# Tuning a minibinder against a DUF2199 protein

The target is a DUF2199 domain-containing protein from Xanthomonadaceae.

Target sequence: MTTTSLTCSSCGQIHALDDMELTFARPEPIDQIPEAERTTKVKQNKDLASIGYDKFFVRTLLPLPVLDRDEPYNLGVWAEVSEETFFRIRDLWDEPEQDKEPAFQATLQNRIPNLPETCGLPVMLHLTGPMTRPRLTVPPSDHPLHAQQCQGITAHIANQYTQGHGAQV

Starting binder: QPYTAEELREIEARVRAFLREVGAEFLSPDLDDSGELTFEFRNPGGRVLQLPHRRSRPISSGHSRENLKRRFPRRQ

In silico complex, binder last:
Amino acid sequence: MTTTSLTCSSCGQIHALDDMELTFARPEPIDQIPEAERTTKVKQNKDLASIGYDKFFVRTLLPLPVLDRDEPYNLGVWAEVSEETFFRIRDLWDEPEQDKEPAFQATLQNRIPNLPETCGLPVMLHLTGPMTRPRLTVPPSDHPLHAQQCQGITAHIANQYTQGHGAQV
Amino acid sequence: QPYTAEELREIEARVRAFLREVGAEFLSPDLDDSGELTFEFRNPGGRVLQLPHRRSRPISSGHSRENLKRRFPRRQ
């Protein structure tokens, strides 16, 4: 079977992968470590990662509201946090009321295609409860991600994120 | 909701067709214990990336605190 045919009401195009979201397997600093060296240099699971005691990362979602949909487009990205923040998040991981923790300062550590540079972008990390992944908010700035998170995106733009992710050079 | 075998084949076929169109290399599907389906691929730039299939619920991977303390111990 090829693509499912759905005509976009905004642009008239068919969005074949409307049910896929862009996601990064690793933070950029870990991607730069040769795969053969990662077992000795990197500790990781699906949600947390570290390079020794030098750099610490948390897997997160950066939600972008989608106009005319109930659910956002969740950019699956990694956030870099301080050592103290990392171990605080670890210790809160299964706490029922973790979402009462104040937001943590972090930086986005993936390069999202078709945007101004996103590696190093300041973000705030919010714990959302033990059954959901942490969520990022983008503080006010000229970076387009802030406006997109506040105002939402069209389904066409959401599809462009998936397309650019697949075609990324 | 678990994926049926037919659903998995249809989703994988759409992902493979998309990756072929953009010049990327399909690597593997991954269906984890929480029921999340992710497709791993190598983009034209040579970087390994993922495309998760969205269901209606984003679910955390349910690591226990004790497991995480074992995996990520504090210094000393």
């Amino acid at each position: 079977m090829t693509t499912t045919s759905l005509t976009c009401s905004s642009c008239g195009q068919i969005h074949a992968l409307d049910d896929m979201e862009l996601t990064f397997a690793r933070p950029e600093p870990i991607d730069q470590i040769p795969e053969a060296e990662r077992t000795t240099k990197v500790k990781q699971n699906k949600d947390l990662a570290s390079i020794g005691y030098d750099k610490f990362f948390v897997r997160t979602l950066l939600p972008l509201p989608v106009l005319d949909r109930d659910e956002p487009y969740n950019l699956g990205v990694w956030a870099e946090v301080s050592e103290e923040t990392f171990f605080r998040i670890r210790d809160l991981w299964d706490e029922p009321e973790q979402d009462k923790e104040p937001a943590f300062q972090a930086t986005l550590q993936n390069r999202i295609p078709n945007l101004p540079e996103t590696c190093g972008l300041p973000v705030m990390l919010h714990l959302t409860g033990p059954m959901t992944r942490p969520r990022l908010t983008v503080p006010p700035s000229d970076h387009p991600l802030h406006a997109q998170q506040c105002q939402g995106i069209t389904a066409h733009i959401a599809n462009q994120y998936t397309q650019g992710h697949g075609a990324q050079v | 909701q678990p994926y049926t075998a037919e659903e998995l084949r249809e989703i994988e076929a759409r992902v493979r067709a998309f990756l072929r169109e953009v010049g990327a290399e399909f690597l593997s599907p991954d269906l984890d214990d929480s029921g999340e389906l992710t497709f791993e691929f190598r983009n034209p730039g040579g970087r390994v990336l993922q495309l998760p299939h969205r269901r209606s619920r984003p679910i955390s991977s349910g690591h226990s605190r004790e497991n995480l303390k074992r995996r990520f111990p504090r210094r000393q």

All structures and binding effects described here are computed predictions, not measurements.

## Round 1

Q: What happens when the binder takes Val22 to Asn, Pro58 to Asn and Ser60 to Pro? Val22, in helix 1, packs on target Gly166 and Ala167. In a loop, Pro58 touches target Leu61, and Ser60 hydrogen-bonds to the backbone of Pro130 and Met131.

A: Computed binding goes up, making this the best design so far. Asn22 meets target Gln163, Asn58 forms a backbone hydrogen bond with Arg133, and Pro60 lies against Met131, Thr132 and Arg133. The loop may be better seated, though no single mutation can take the credit.

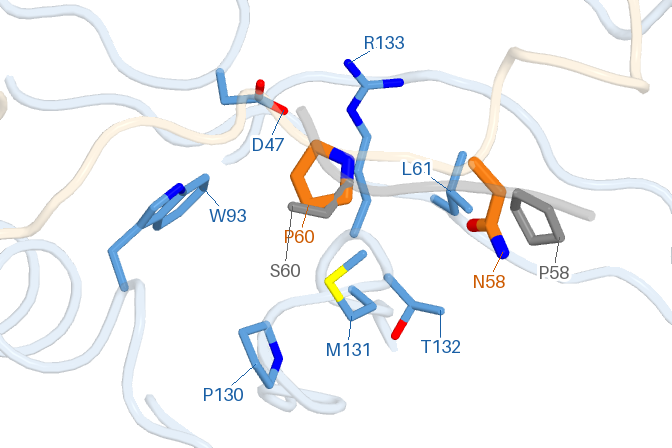
Ser60 to Pro and Pro58 to Asn near target Met131, Thr132 and Arg133, with old side chains gray, new ones orange and target residues blue. Throughout, dashed lines are the polar contacts of just the one model drawn; only those that persist from model to model count as bonds in the text.

## Round 2

Q: How do Asn43 to Thr, Gln50 to Val and Arg75 to Val fare? Binder Asn43 (strand 2) hydrogen-bonds to target Gly164, Gln50 (strand 3) pairs with Thr23 and touches Ala25, and Arg75 (tail) contacts Tyr53 and Glu83.

A: Computed binding goes down, so the mutations are dropped. Val50 keeps its contacts, but Thr43 loses the hydrogen bond and Val75 cannot form a salt bridge with target Glu83. Either loss could contribute.

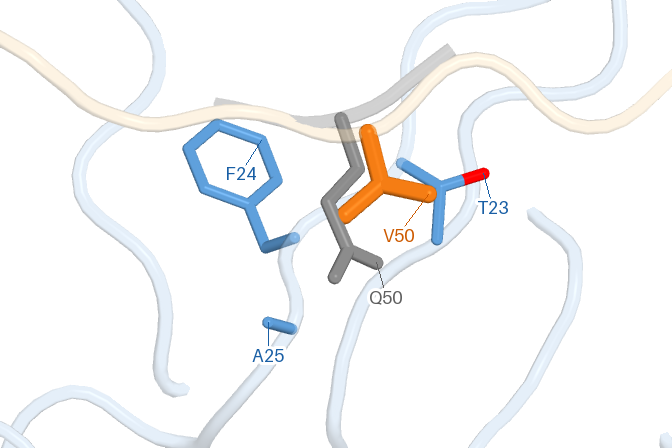
Gln50 to Val beside target Thr23, Phe24 and Ala25.

## Round 3

Q: What follows from Val15 to Thr, Glu36 to Leu and Arg54 to His? Binder Val15 (helix 1) packs on target Leu17 and Met20. Glu36 (strand 2) forms salt bridges with target Lys46, Arg59 and Arg133, while Arg54 (loop) holds Asp18, Asp19, Glu21 and Glu71.

A: Computed binding falls sharply, and the set is discarded. Thr15 only grazes target Met20, Leu36 finds no stable partner, and His54 just brushes Asp19. Losing nonpolar packing and charge pairing together probably explains the fall.

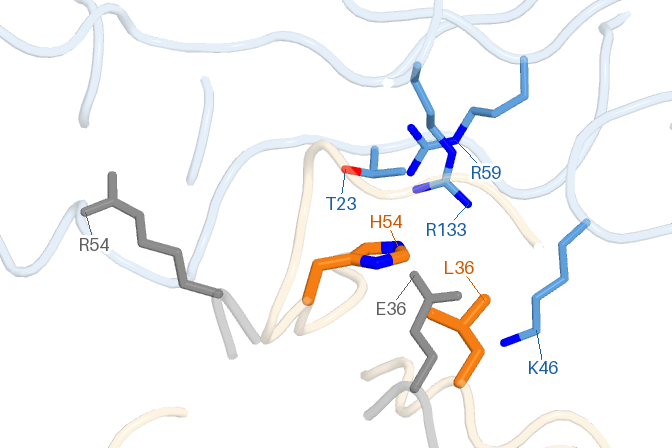
Arg54 to His and Glu36 to Leu, with the old binder overlaid on the new pose, near target Thr23, Lys46, Arg59 and Arg133.

## Round 4

Q: What does Gln50 to Thr do alone? In binder strand 3, Gln50 pairs its backbone with target Thr23 and packs on Thr23 and Ala25.

A: It sends computed binding far down and is not kept. Thr50 retains the pairing and adds a hydrogen bond to target Thr23, but the packing disappears. Glutamine's reach may help, although the contacts hardly explain so large a drop.

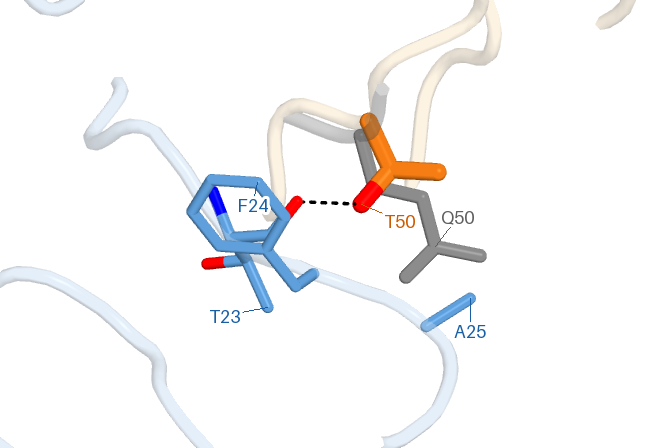
Gln50 to Thr next to target Thr23, Phe24 and Ala25.

## Round 5

Q: What about Val15 to Leu, Glu36 to Gln and Pro60 to Ala? Binder Val15 rests on target Leu17 and Met20, Glu36 pairs with Lys46, Arg59 and Arg133, and Pro60 covers Met131 through Arg133.

A: A large drop in computed binding rules these out. Leu15 keeps the same partners, while neutral Gln36 only hydrogen-bonds to target Arg133. Ala60 trades packing on Met131 for a backbone bond, and may leave the loop floppier than proline does.

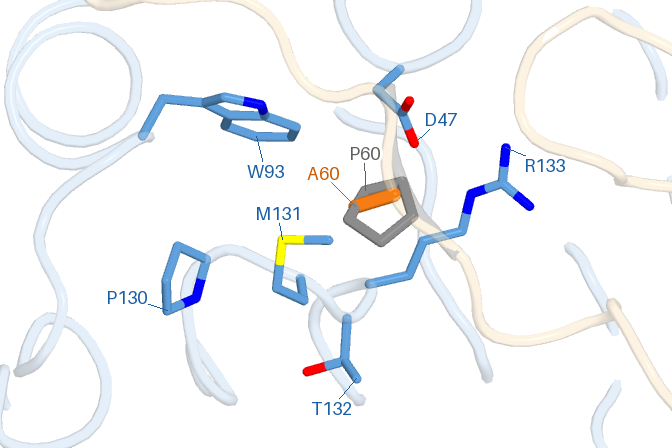
Pro60 to Ala beside target Met131, Thr132 and Arg133.

## Round 6

Q: How does the binder respond to Asn22 to Asp, Phe41 to Trp and Arg74 to Leu? Asn22 touches target Gln163, Phe41 (strand 2) touches Leu22 and Gln163, and Arg74 (tail) packs on Phe87 and pairs with Asp91.

A: Computed binding goes down steeply, and none is retained. Asp22 loses its contact, Trp41 exchanges target Leu22 for Gly164, and Leu74 keeps Phe87 without the salt bridge. The bulkier ring may also disturb strand 2, where binder Asn43 loses its hydrogen bond.

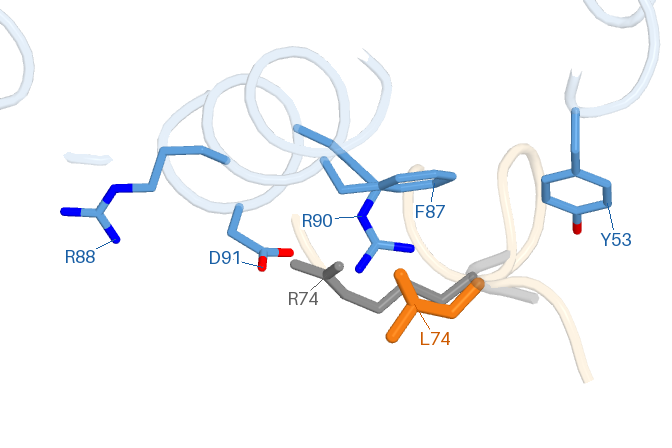
Arg74 to Leu near target Phe87, Arg90 and Asp91.

## Round 7

Q: What comes of Glu36 to Pro, Pro44 to Asn and His63 to Phe? Binder Glu36 pairs with target Lys46, Arg59 and Arg133, while loop residues Pro44 and His63 touch target His165 and Asn45, respectively.

A: Computed binding drops heavily, and the variant is set aside. Its placement is too uncertain to assign contacts. Proline lacks a backbone NH and could disrupt strand 2, but that is conjecture.

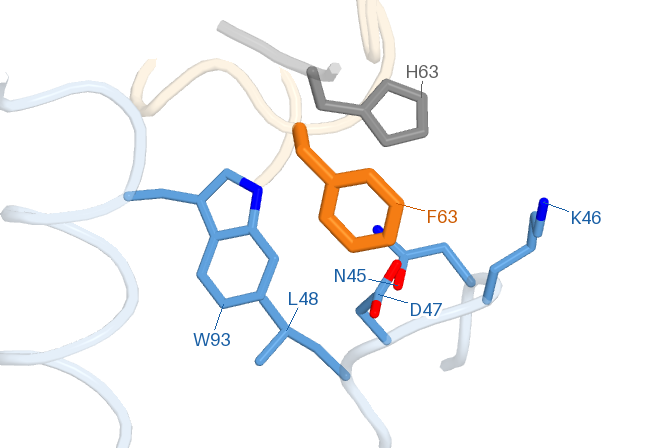
His63 to Phe, with the variant overlaid on the earlier pose, near target Asn45, Leu48 and Trp93.

## Round 8

Q: Where do Asp32 to Gln, Glu36 to Tyr and Leu49 to Phe lead? Binder Asp32 (strand 1) pairs with target Lys46, and Glu36 with Lys46, Arg59 and Arg133. Leu49 (strand 3) packs on target Leu22, Phe24 and Gly164.

A: Computed binding is about unchanged, so the best design so far stands. Gln32 and Tyr36 only skim target Lys46, while Phe49 additionally reaches Pro113. Extra packing may offset the lost salt bridges, which appear dispensable in this combination.

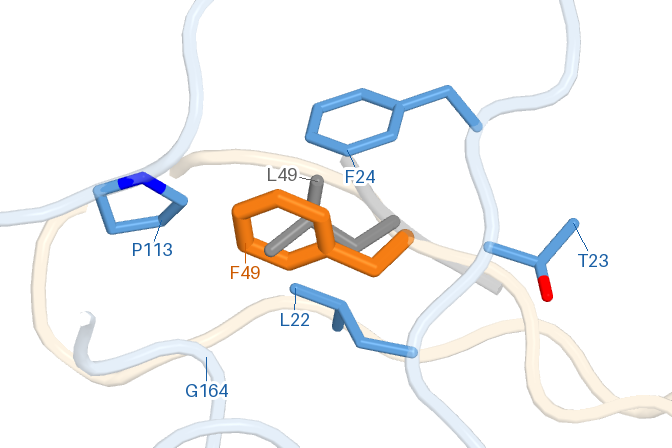
Leu49 to Phe among target Leu22, Phe24, Pro113 and Gly164.

## Round 9

Q: What is the effect of Glu36 to Asp, Arg54 to Leu and Phe72 to Tyr? Binder Glu36 pairs with target Lys46, Arg59 and Arg133, and Arg54 with Glu21 and Glu71. Phe72 (tail) nestles among target Lys43, Gln44, Asn45, Leu48, Ala49 and Phe86.

A: Down goes computed binding, by a wide margin, and the set is dropped. Asp36 reaches only target Lys46, and Leu54 merely packs on Asp19. Tyr72 gains backbone hydrogen bonds but packs less extensively. Losing the positive charge at 54 is one plausible cause.

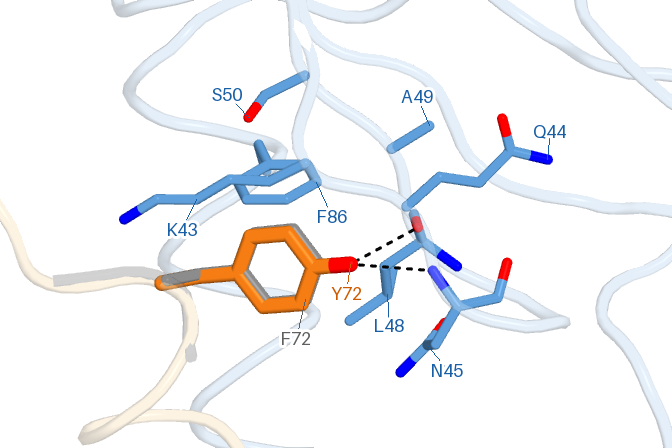
Phe72 to Tyr among target Lys43, Asn45, Leu48 and Phe86.

## Round 10

Q: How do Arg54 to Lys, Arg57 to Ser and Lys69 to Arg compare? Binder Arg54 and its loop neighbor Arg57 both pair with target Glu21, and Arg54 also sits near target Arg69. Binder Lys69 (helix 2) packs on target Arg90.

A: Computed binding rises, giving a new best design so far. Lys54 keeps target Asp19 and Glu21 without the close approach to Arg69, and Ser57 preserves a backbone bond to Arg133. Binder Arg69 gains a salt bridge with target Asp91, despite nearby Arg90. Together, the mutations may distribute positive charge better.

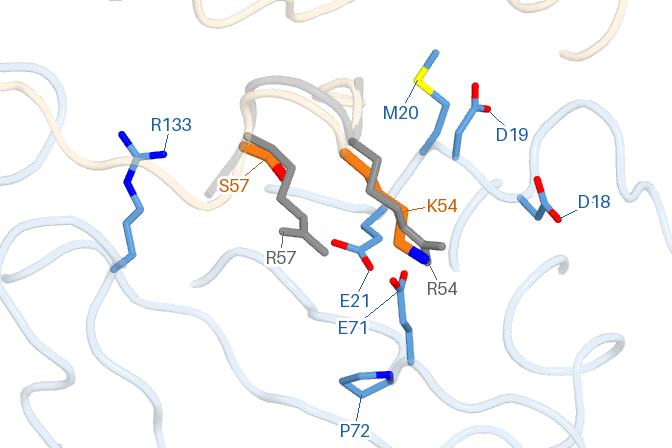
Arg54 to Lys and Arg57 to Ser near target Asp19, Glu21 and Arg133.

## Round 11

Q: What happens with Leu51 to Met, Phe72 to Ala and Arg75 to Asn? Binder Leu51 (strand 3) packs on target Met20 and Thr162, Phe72 fills the pocket by Leu48 and Phe86, and Arg75 contacts Tyr53 and Glu83.

A: The variant lowers computed binding and is left behind. The binder shifts, and although Met51 keeps its partners, Ala72 and Asn75 make no lasting contact. The tail has probably lost its anchors.

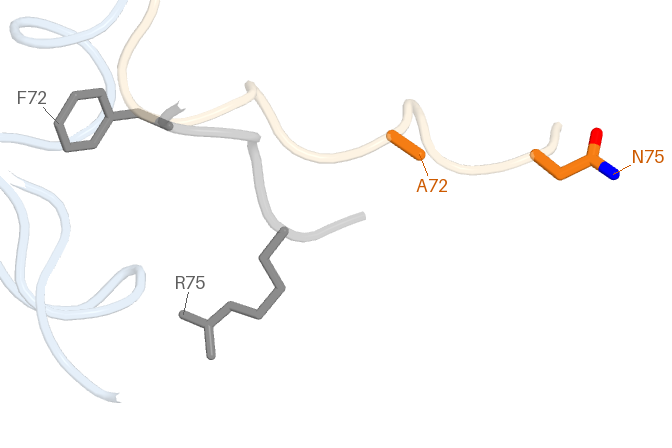
Phe72 to Ala and Arg75 to Asn, with the old binder overlaid on the new pose and no target residue close enough to draw.

## Round 12

Q: What does Phe18 to Leu do alone? From binder helix 1, Phe18 packs on target Leu17, Thr162 and Gln163.

A: Computed binding goes down a long way, so Phe18 stays. Leu18 still touches target Leu17 and Gln163 but misses Thr162. Its branched shape may fit poorly here, though that small contact change does not establish a cause.

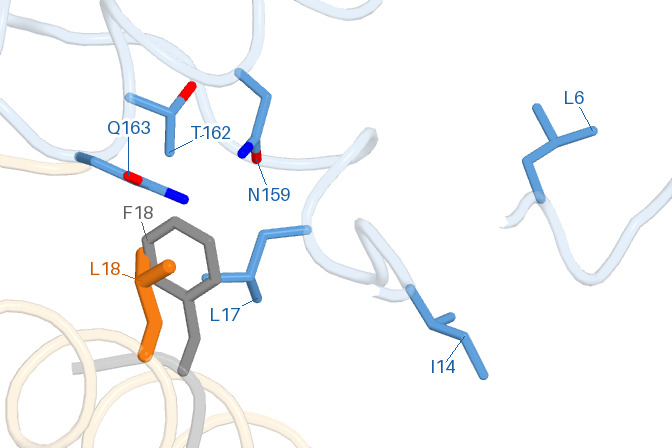
Phe18 to Leu near target Leu17, Thr162 and Gln163.

## Round 13

Q: How does Gln50 to Thr fare in the current best design so far? Binder Gln50 still pairs with target Thr23 and packs on Thr23 and Ala25.

A: Again computed binding falls steeply, and the mutation is dropped. Thr50 gains a hydrogen bond to the target backbone and loses the packing, as in round 4. The penalty thus holds in both backgrounds.

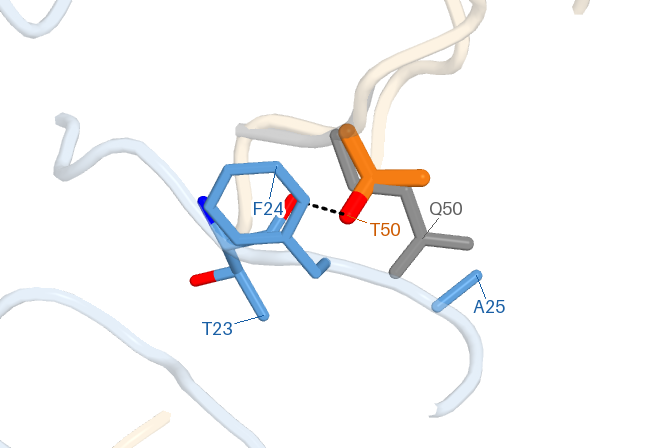
Gln50 to Thr alongside target Thr23, Phe24 and Ala25.

## Round 14

Q: What results from Arg14 to Leu, Ser57 to Asn and Leu68 to Phe? Binder Arg14 (helix 1) bonds to target Ala16 and Asp19, Ser57 to Arg133, and Leu68 (helix 2) packs on Leu48, Arg90 and Trp93.

A: The result is much lower computed binding, and nothing carries forward. Leu14 touches only target Leu6, Asn57 adds hydrogen bonds to Glu21 and Arg59, and Phe68 exchanges Arg90 for Asn45. Target Asp19 loses both binder Arg14 and its hydrogen bond from His53, a likely cost.

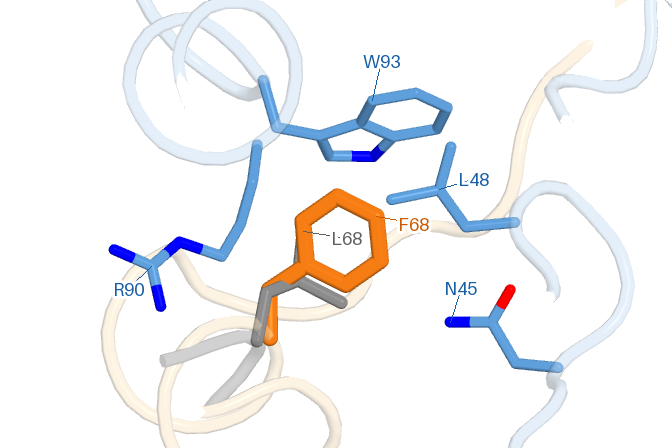
Leu68 to Phe among target Asn45, Leu48, Arg90 and Trp93.

## Round 15

Q: What about Gln50 to Leu, Lys54 to Tyr and Phe72 to Trp? Binder Gln50 lies along target Thr23, Lys54 holds Asp19 and Glu21, and Phe72 sits by Leu48 and Phe86.

A: Computed binding declines, so these are not adopted. The binder shifts: Leu50 moves to target Met20 and Thr162, and Tyr54 scarcely reaches Asp19. Trp72 adds contacts with target Ser50 and Phe87, but these apparently cannot make up for the lost strand pairing and salt bridge.

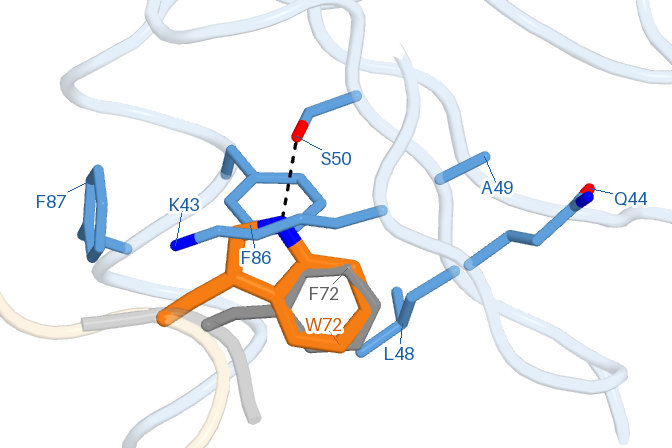
Phe72 to Trp among target Leu48, Ser50, Phe86 and Phe87.

## Round 16

Q: How do Asp32 to Gly, Arg47 to His and Gln50 to Lys perform? Binder Asp32 pairs with target Lys46, Arg47 (strand 3) hydrogen-bonds to the Arg111 backbone, and Gln50 packs on Thr23 and Ala25.

A: They take computed binding far down and are discarded. Gly32 hardly contacts target Lys46, His47 loses its hold, and Lys50 stops packing on Thr23. Glycine could also loosen strand 1, but the effects cannot be separated.

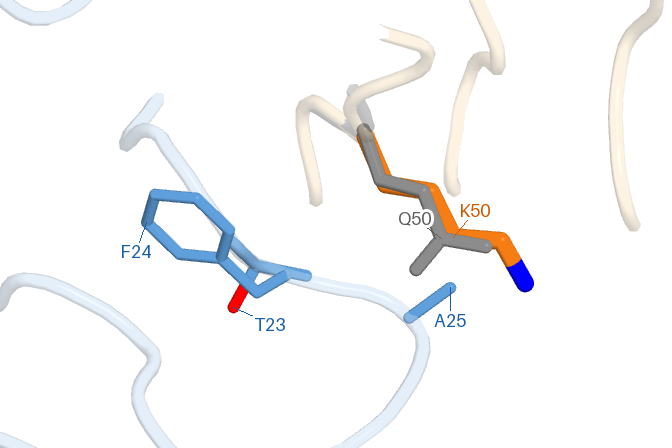
Gln50 to Lys beside target Thr23, Phe24 and Ala25.

## Round 17

Q: What does Pro52 to Val do alone? In binder strand 3, Pro52 packs on target Thr23.

A: Computed binding goes up, and Val52 joins the best design so far. It packs on target Glu21 and Thr23 and forms a backbone hydrogen bond with Glu21. Valine favors strands and has the backbone NH that proline lacks, so it probably steadies the pairing.

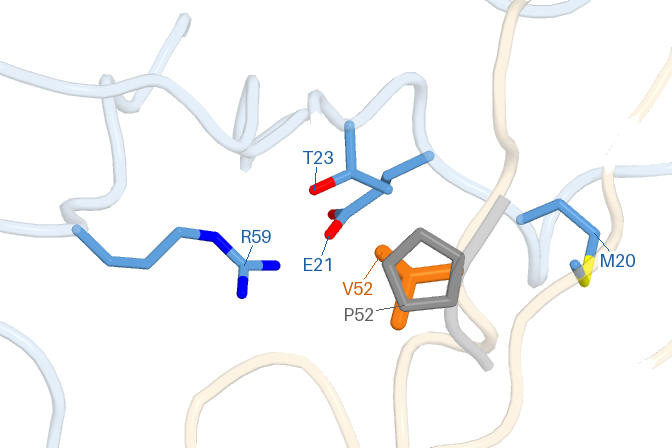
Pro52 to Val next to target Glu21 and Thr23.

## Round 18

Q: What follows from Phe18 to Ala, Ser34 to Gln and Val52 to Ile? Binder Phe18 touches target Leu17, Asn159, Thr162 and Gln163, Ser34 (loop) grazes Lys46, and Val52 lies on Glu21 and Thr23.

A: Computed binding holds roughly level, and the best design so far remains. Ile52 matches valine's contacts, Gln34 has no stable partner, and Ala18 keeps only target Leu17. The contacts do not explain why alanine is tolerated here when leucine alone was costly.

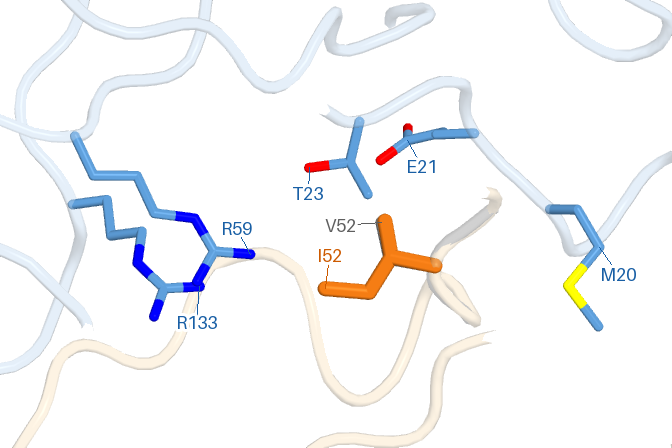
Val52 to Ile beside target Glu21 and Thr23.

## The overall best design

The best design comes from round 17 and has far higher computed binding than the start, with a confidently predicted interface. It carries Val22 to Asn, Pro52 to Val, Arg54 to Lys, Arg57 to Ser, Pro58 to Asn, Ser60 to Pro and Lys69 to Arg.

Final binder: QPYTAEELREIEARVRAFLRENGAEFLSPDLDDSGELTFEFRNPGGRVLQLVHKRSSNIPSGHSRENLRRRFPRRQ

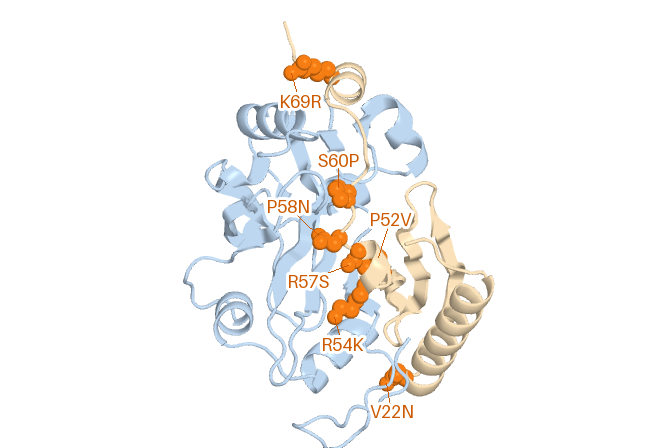
The whole final complex, with the target pale blue, the binder pale orange and side chains that differ from the start as orange spheres.

## What this target wants

The predictions favor a binder strand running along target Asp19 through Thr23. Single mutations support glutamine over threonine at binder position 50 and valine over proline at 52, where isoleucine also appears acceptable. They also support phenylalanine over leucine at 18, although the alanine variant suggests a ring is not essential.

Evidence elsewhere comes from combined mutations. It favors positive side chains at binder positions 14, 54 and 75, facing acidic target residues, and Asn58 and Pro60 against target Met131 through Arg133. Binder Val15 and Leu51 supply nonpolar packing on target Met20, while Leu68 and Phe72 do so around Leu48. Binder Glu36 complements a basic patch, though one tyrosine variant manages without it.

The predictions argue against proline at 36, removing the charge at 54, and replacing Gln50 or Phe72 with any residue tried. An added hydrogen bond is not enough reason to give up existing packing.